# Fitting a minibinder to a PhoU domain-containing protein

How do you cover a greasy patch bordered by both kinds of charge? The target, a PhoU domain-containing protein from Gemmatimonadota, presents helices bearing aromatic and aliphatic side chains beside arginines and acidic residues. A binder must bury the former without stranding the latter.

Target sequence: MILHCNYEEMQALRSGARAVLGVEDAPSCGVVAPPRARARVQDLLSTLEGDLSLSTLAEQEACEEAIRTILACALAEMDAAVLALHPAAEKAVAAYFDYAHVRAVLGRLEEMGSHMRALIEVVTGGPADEQSALTFAFPD

Starting 93-residue minibinder: MSLDEMLDEVERAVRRLEEGEPTPESIEEAADAFERFHEAIKKEPLDTVENRARLVRLAQLAARFDDALDRYGIRSERAEEVREGVVELFESL

Predicted starting complex, target first:
């Protein structure tokens, strides 16, 4: 299954991933992500060139964890901009644009995950579980 | 009614959502409060010190609205409309 991202969404994800990882001149996130979440964000950033191909529910859930980590970082950046009394509209606006774009991506990803779970349930005759998610490959 | 009083109404509605599991009624109440503020503030010049501060406060409340729903896995077209409205206002700056 394929998650489609437009240019602004791609840029928001890349910027947020760099902020989570602390790469180069990324702004302080203020939130320290757990090692697994950081690994998921790193994997996402490494593969983020356009549309995301997600073949299993396990891949879907890993991507969701990465995107939620990015989302938490965007919120922390918005709150930090307000607290530091920056020209509040400028930094807060930029942080909210990134937040809104990442939230839109998350919404589509969650809808796709619901379809993946429903498909597994039909094919296997039972509720989707972790083992089914790891072994089932979605047809295109 | 003043813009700040309308923002206080938005915050009260969001706090009700944060205090328990959101319902269709509490979601609609919050979305309506956001809509009333949106309709009022767009009639004013947005690029003032006061209105920029109000828009930043609105954005924070919109994110809290999203988080309140997210805690229970609730998806709402009204919450999506609220986010889009905030983006629209910021684009007007």
């Amino acid at each position: 299954m394929i998650l489609h991202c437009n240019y602004e969404e791609m840029q928001a994800l890349r910027s947020g991933a760099r902020a989570v990882l602390g790469v180069e001149d990324a702004p302080s996130c203020g939130v320290v992500a757990p090692p697994r979440a950081r690994a998921r964000v790193q994997d996402l950033l490494s593969t983020l060139e356009g549309d995301l191909s997600l073949s299993t529910l396990a891949e879907q859930e890993a991507c969701e964890e990465a995107i939620r980590t990015i989302l938490a970082c965007a919120l922390a950046e918005m709150d930090a901009a307000v607290l530091a009394l920056h020209p509040a509209a400028e930094k807060a606006v930029a942080a909210y644009f990134d937040y809104a774009h990442v939230r839109a991506v998350l919404g589509r990803l969650e809808e796709m995950g619901s379809h993946m779970r429903a498909l597994i349930e039909v094919v296997t005759g039972g509720p989707a579980d972790e083992q089914s998610a790891l072994t089932f490959a979605f047809p295109d | 009614m003043s813009l700040d009083e309308m923002l206080d109404e938005v915050e009260r509605a969001v706090r009700r959502l944060e205090e328990g599991e959101p319902t269709p009624e509490s979601i609609e109440e919050a979305a309506d409060a956001f809509e009333r503020f949106h309709e009022a503030i767009k009639k004013e010049p947005l690029d003032t010190v006061e209105n920029r501060a109000r828009l930043v406060r609105l954005a924070q409340l919109a994110a809290r609205f999203d988080d309140a729903l997210d805690r229970y896995g609730i998806r709402s077209e009204r919450a999506e409309e609220v986010r889009e409205g905030v983006v629209e206002l910021f684009e007007s700056l």

The binder's third helix runs from target Ala89 past Met78 and Tyr99 to Arg68, while its fourth covers target Tyr96 and Phe97. All structures and binding changes here are computed, and none has been checked by experiment. Each variant is built from, and compared with, the best design so far: the incumbent.

## Gln60Arg, Asp66Phe and Arg75His

These substitutions are expected to hurt. They replace binder Gln60 and Asp66, which hydrogen-bond to target Asp79 and Tyr99 respectively, and Arg75, which touches target Glu111. Losing those interactions may matter, but the variant cannot be placed reliably, so its contacts are unknown.

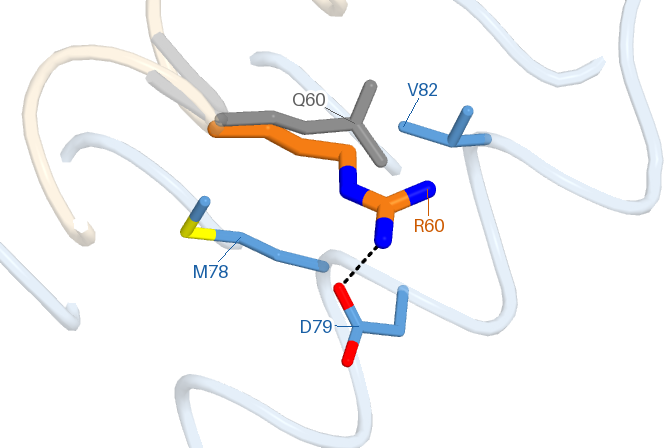
Gln60Arg beside target Met78, Asp79 and Val82, with the old side chain gray, the new one orange and target residues blue. Each close-up shows one of several predicted models, with close polar atoms joined by dashes; the text follows the consensus of the predictions, so the two can differ.

## Arg52Lys and Arg83Leu

This pair is predicted to be deleterious. Binder Arg52 rests on target Ala89, and binder Arg83 on target Ala100 and Arg103. Leucine would remove a close pairing of positive charges but also shorten the side chain's reach. No dependable structure shows how that trade plays out.

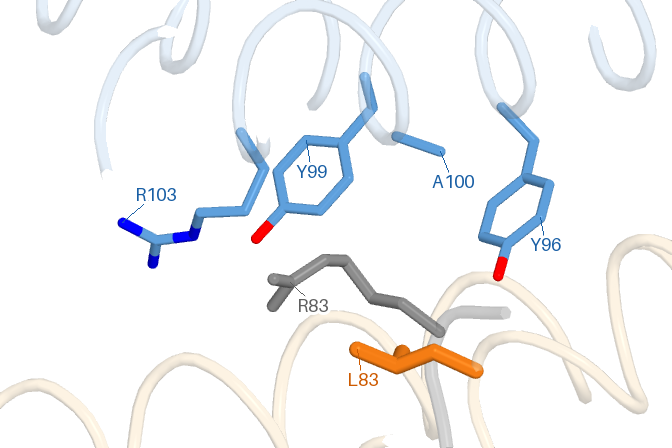
Arg83Leu near target Tyr96, Tyr99, Ala100 and Arg103.

## Arg52Val, Asp70Trp and Arg75Leu

The variant is expected to be a weaker binder. Three charged side chains become hydrophobic, and tryptophan cannot reproduce binder Asp70's salt bridge to target Arg68. That is a plausible cost, though the new binding geometry is uncertain.

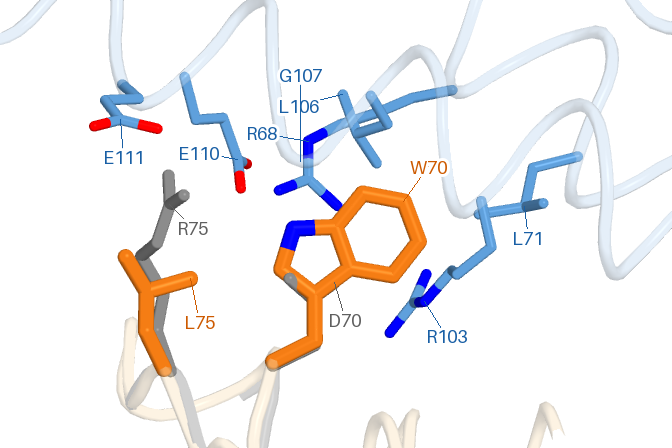
Asp70Trp and Arg75Leu overlaid on the incumbent's pose, near target Arg68, Arg103, Glu110 and Glu111.

## Ala63Ser, Arg75Ser and Leu93Phe

Together, these are expected to hurt. In the incumbent, Ala63 meets target Tyr99, Arg75 meets target Glu111, and Leu93 only grazes target Val93. Serine may be too polar at 63 or too short at 75, but there is no trustworthy complex to inspect.

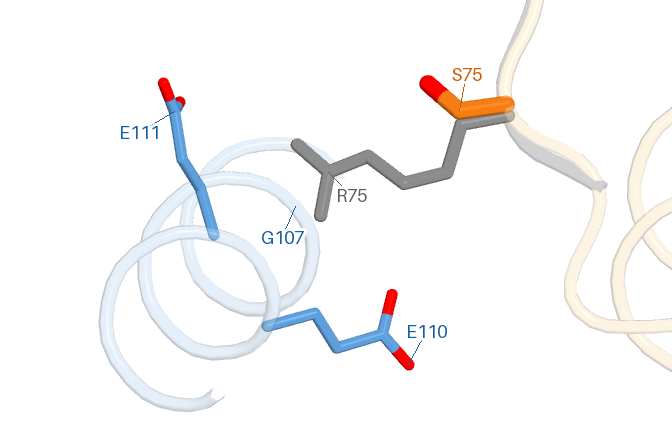
Arg75Ser overlaid on the incumbent's pose, beside target Gly107, Glu110 and Glu111.

## Arg75Thr and Phe90Val

The predicted effect is deleterious. Binder Phe90 spreads across target Val93, Tyr96 and Phe97, a surface valine would probably cover less well. Threonine likewise shortens the side chain touching target Glu111. The variant's own contacts are unresolved.

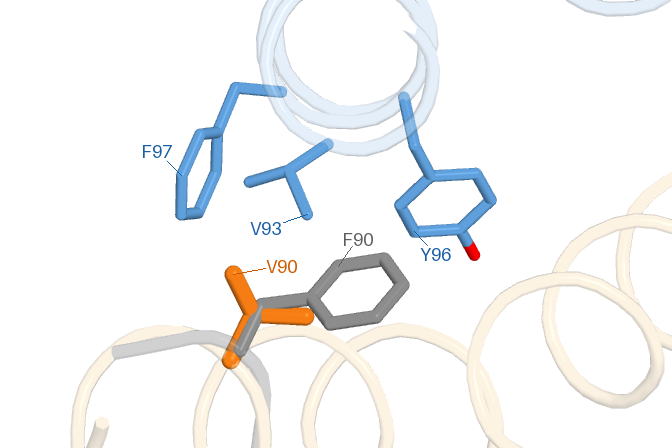
Phe90Val superimposed on the incumbent's pose, facing target Val93, Tyr96 and Phe97.

## Ala59Ile and Gln60Asn

A weaker binder is expected from this pair. Binder Ala59 lies against target Tyr96, where isoleucine could be crowded, and asparagine may fall short of the hydrogen bond to target Asp79. Without a settled pose, both explanations are tentative.

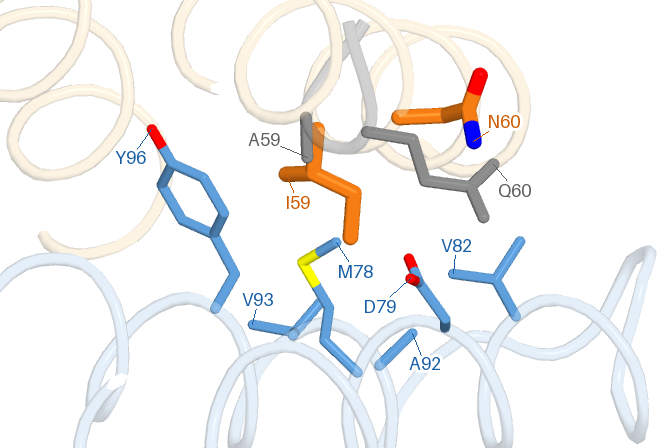
Ala59Ile and Gln60Asn near target Met78, Asp79, Val82 and Tyr96.

## Asn51Ala, Gln60Arg and Asp70Arg

This combination is predicted to be deleterious. Binder Asn51 has no consistent target contact, but Asp70Arg reverses a charge beside target Arg68 and Arg103, and Gln60Arg adds bulk beside target Met78 and Val82. Repulsion or crowding could explain the result, although the variant's placement is unclear.

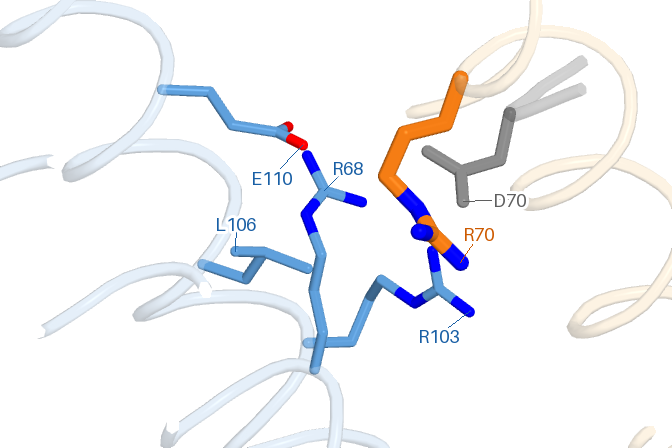
Asp70Arg among target Arg68, Arg103, Leu106 and Glu110.

## Ala59Val and Asp66Met

These substitutions are expected to hurt, leaving the starting design as the incumbent. Valine adds a branch beside target Tyr96, while methionine gives up the carboxylate that hydrogen-bonds to target Tyr99. Either might be responsible, and no reliable arrangement emerges.

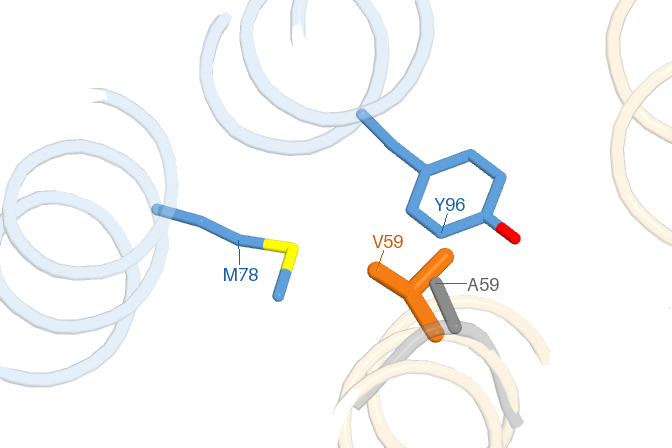
Ala59Val overlaid on the incumbent's pose, beside target Met78 and Tyr96.

## Gln60His and Ala63Ile

This pair is predicted to be beneficial, and both substitutions carry forward. Binder His60 stays against target Met78 and Val82 but lacks glutamine's hydrogen bond to Asp79. Where binder Ala63 touches only target Tyr99, isoleucine also reaches Leu75 and Tyr96. Better filling of that hydrophobic space is a reasonable explanation, though the pair does not separate the two effects.

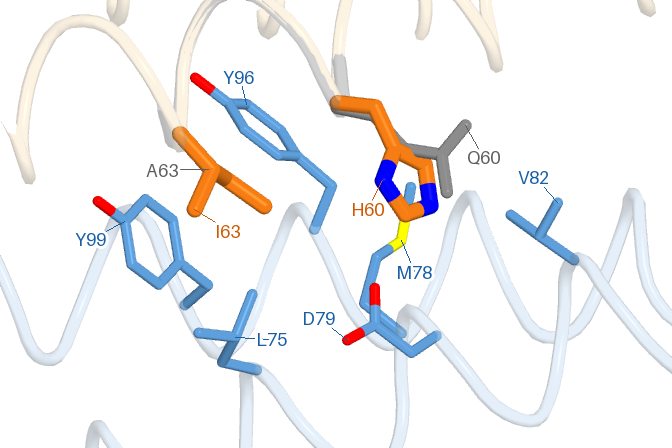
Ala63Ile and Gln60His against target Leu75, Met78, Asp79, Val82, Tyr96 and Tyr99.

## Glu11Ala

This substitution is predicted to be neutral, and the incumbent stays. Position 11 lies on the binder's first helix, where neither glutamate nor alanine makes lasting contact with the target.

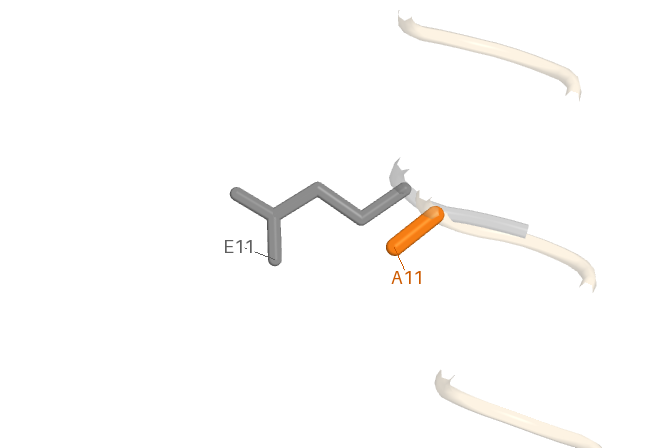
Glu11Ala, with no target residue close enough to draw.

## Gly20Glu and His60Val

The variant is expected to be a stronger binder and becomes the incumbent. Binder loop position 20 has no stable target contact before or after, and Val60 keeps target Met78 while losing Val82.

Elsewhere, binder Asp66 gains a salt bridge to target Arg103, binder Arg83 reaches target Tyr96, and binder Asp70 no longer sits near the like charge of target Glu110. Binder Arg75 loses its contact with target Gly107, including a backbone hydrogen bond. The benefit may come from this wider readjustment.

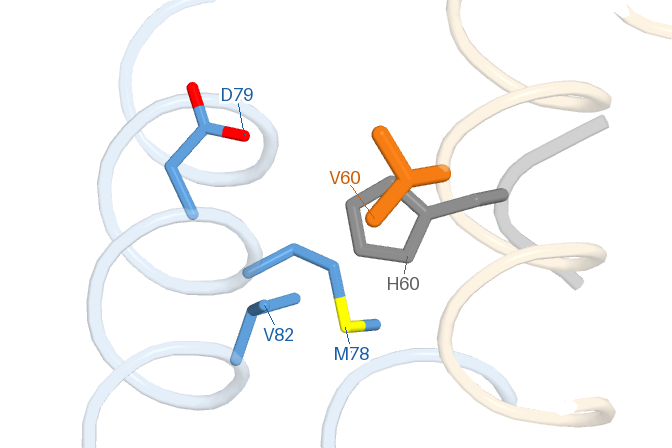
His60Val beside target Met78, Asp79 and Val82.

## Arg83Asp and Val87Ile

These are expected to hurt badly. Aspartate might seem a natural partner for target Arg103, but binder Arg83 also lies along target Tyr96 and Ala100, packing that a short acid would probably lose. Isoleucine at 87 could also crowd target Tyr96 and Phe97. No credible pose distinguishes these possibilities.

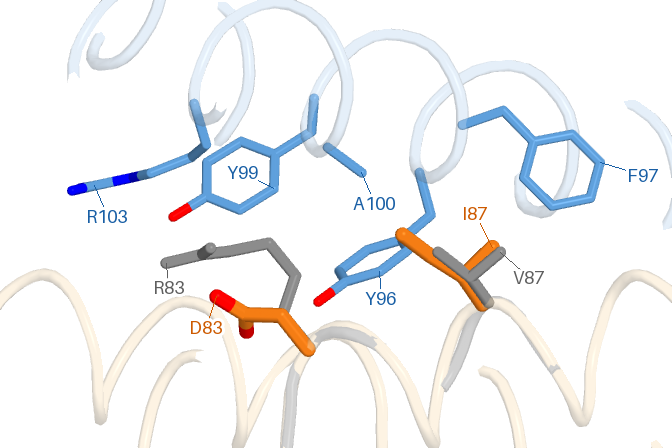
Arg83Asp and Val87Ile superimposed on the incumbent's pose, near target Tyr96, Phe97, Ala100 and Arg103.

## Arg52Val, Asp66Gly and Phe90Leu

A much weaker binder is expected. Glycine removes the side chain linking target Tyr99 and Arg103, and tends to destabilize helices. Leucine removes the ring against target Val93, Tyr96 and Phe97, while valine shortens the reach toward target Ala89. The costs may accumulate, though the resulting contacts are uncertain.

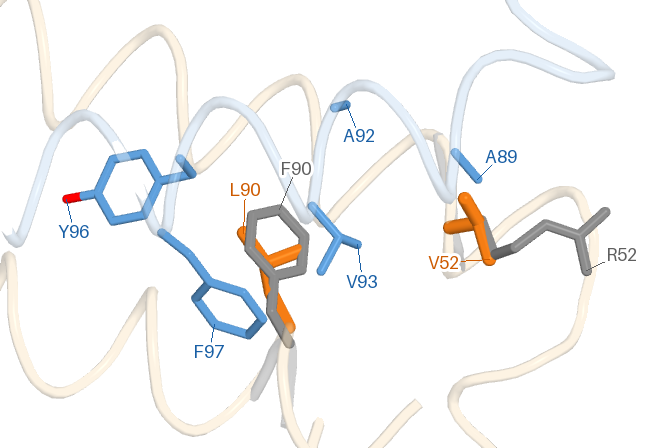
Phe90Leu and Arg52Val overlaid on the incumbent's pose, near target Ala89, Val93, Tyr96 and Phe97.

## Ile63Leu and Arg83Glu

This pair is predicted to be strongly deleterious. Binder Ile63 nestles among target Leu75, Met78, Tyr96 and Tyr99, and leucine branches differently. Glutamate puts an acid near target Arg103, at the possible expense of arginine's packing. The variant has no well-defined placement, so neither substitution can be singled out.

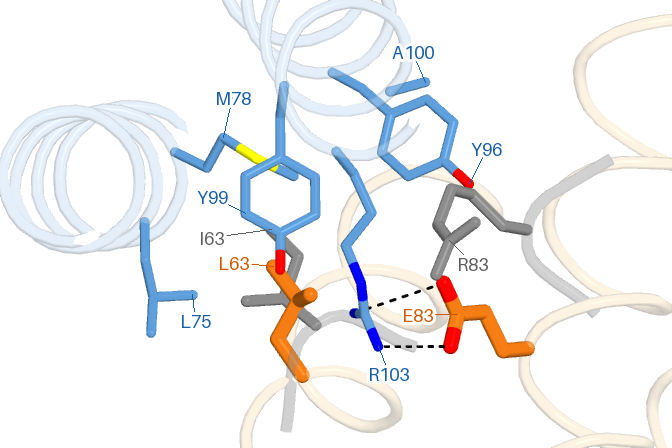
Ile63Leu and Arg83Glu near target Leu75, Met78, Tyr96, Tyr99 and Arg103.

## Ala59Ser

Adding this hydroxyl is expected to hurt. Serine still touches target Tyr96, but binder Asp66 and Asp70 lose their salt bridges to target Arg103 and Arg68, respectively. New contacts from binder Ala62 to target Tyr96 and binder Arg75 to target Gly107 apparently do not compensate. Even a little extra bulk here may shift the helix.

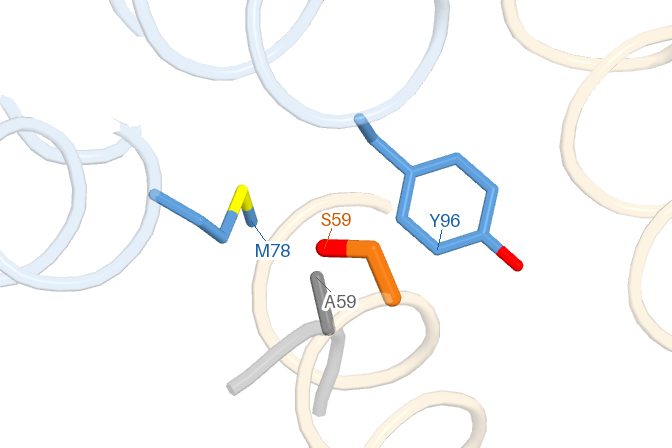
Ala59Ser beside target Met78 and Tyr96.

## Glu11Ala, Glu19Arg and Val60His

These substitutions are expected to help greatly, and all three are kept. Whereas binder Val60 touches only target Met78, histidine also meets Val82 and Asp79, hydrogen-bonding to the latter. Binder Ala62 and Asp67 gain contacts with target Tyr96 and Leu75, respectively.

Neither first-helix position, 11 or 19, steadily contacts the target, and Glu11Ala alone is predicted to be neutral in an earlier background. Yet histidine cannot simply take the credit: its earlier replacement by valine is also part of a predicted gain. Its value may depend on the surrounding sequence.

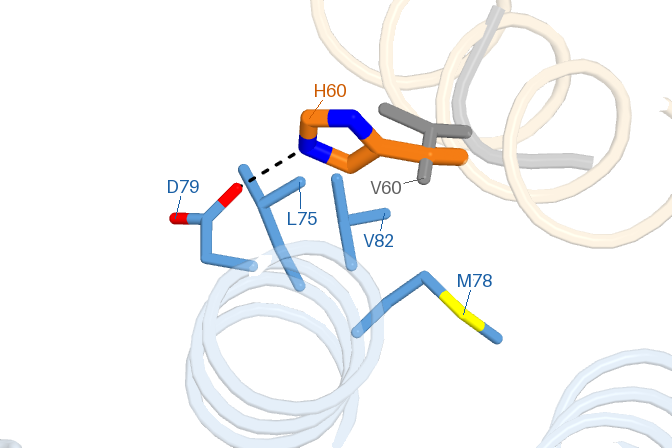
Val60His near target Leu75, Met78, Asp79 and Val82.

## Ile63Met

This substitution is predicted to be beneficial and is retained. Methionine preserves isoleucine's contacts with target Leu75, Met78, Tyr96 and Tyr99 and extends to Ala74. Its longer, flexible side chain probably fits this hydrophobic recess more fully.

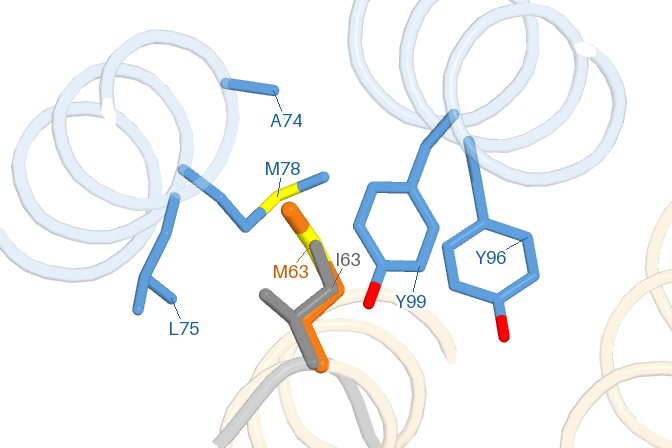
Ile63Met among target Ala74, Leu75, Met78, Tyr96 and Tyr99.

## What this target wants

The best design carries Glu11Ala, Glu19Arg, Gly20Glu, Gln60His and Ala63Met, and is expected to be a much stronger binder than the start.

Final sequence: MSLDEMLDEVARAVRRLEREEPTPESIEEAADAFERFHEAIKKEPLDTVENRARLVRLAHLAMRFDDALDRYGIRSERAEEVREGVVELFESL

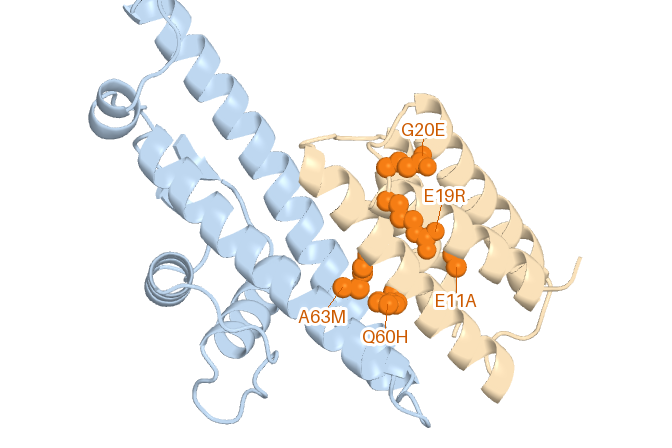
The final complex, with the target pale blue, the binder pale orange and side chains that differ from the start as orange spheres.

The predictions favor a long, flexible hydrophobic residue at binder position 63, where methionine over isoleucine is the one isolated gain. Nearby, they favor alanine at 59 against target Tyr96 and, in the final background, histidine at 60 hydrogen-bonded to target Asp79.

On the fourth helix, binder Val86, Val87 and Phe90 cover the target's aromatic patch, with binder Arg83 adding long-chain packing despite neighboring target Arg103. At the polar edge, binder Asp66 and Asp70 pair with target Arg103, Asp70 also reaches target Arg68, and binder Arg75 pairs with target Glu110.

The predictions argue against enlarging binder position 59, shrinking Phe90, removing the acids at 66 and 70, or replacing the arginines at 52, 75 and 83. Except for Ala59Ser, those warnings rest on combined substitutions, so they are less certain residue by residue. The favored binder fills the hydrophobic center closely and keeps complementary charges at its edge.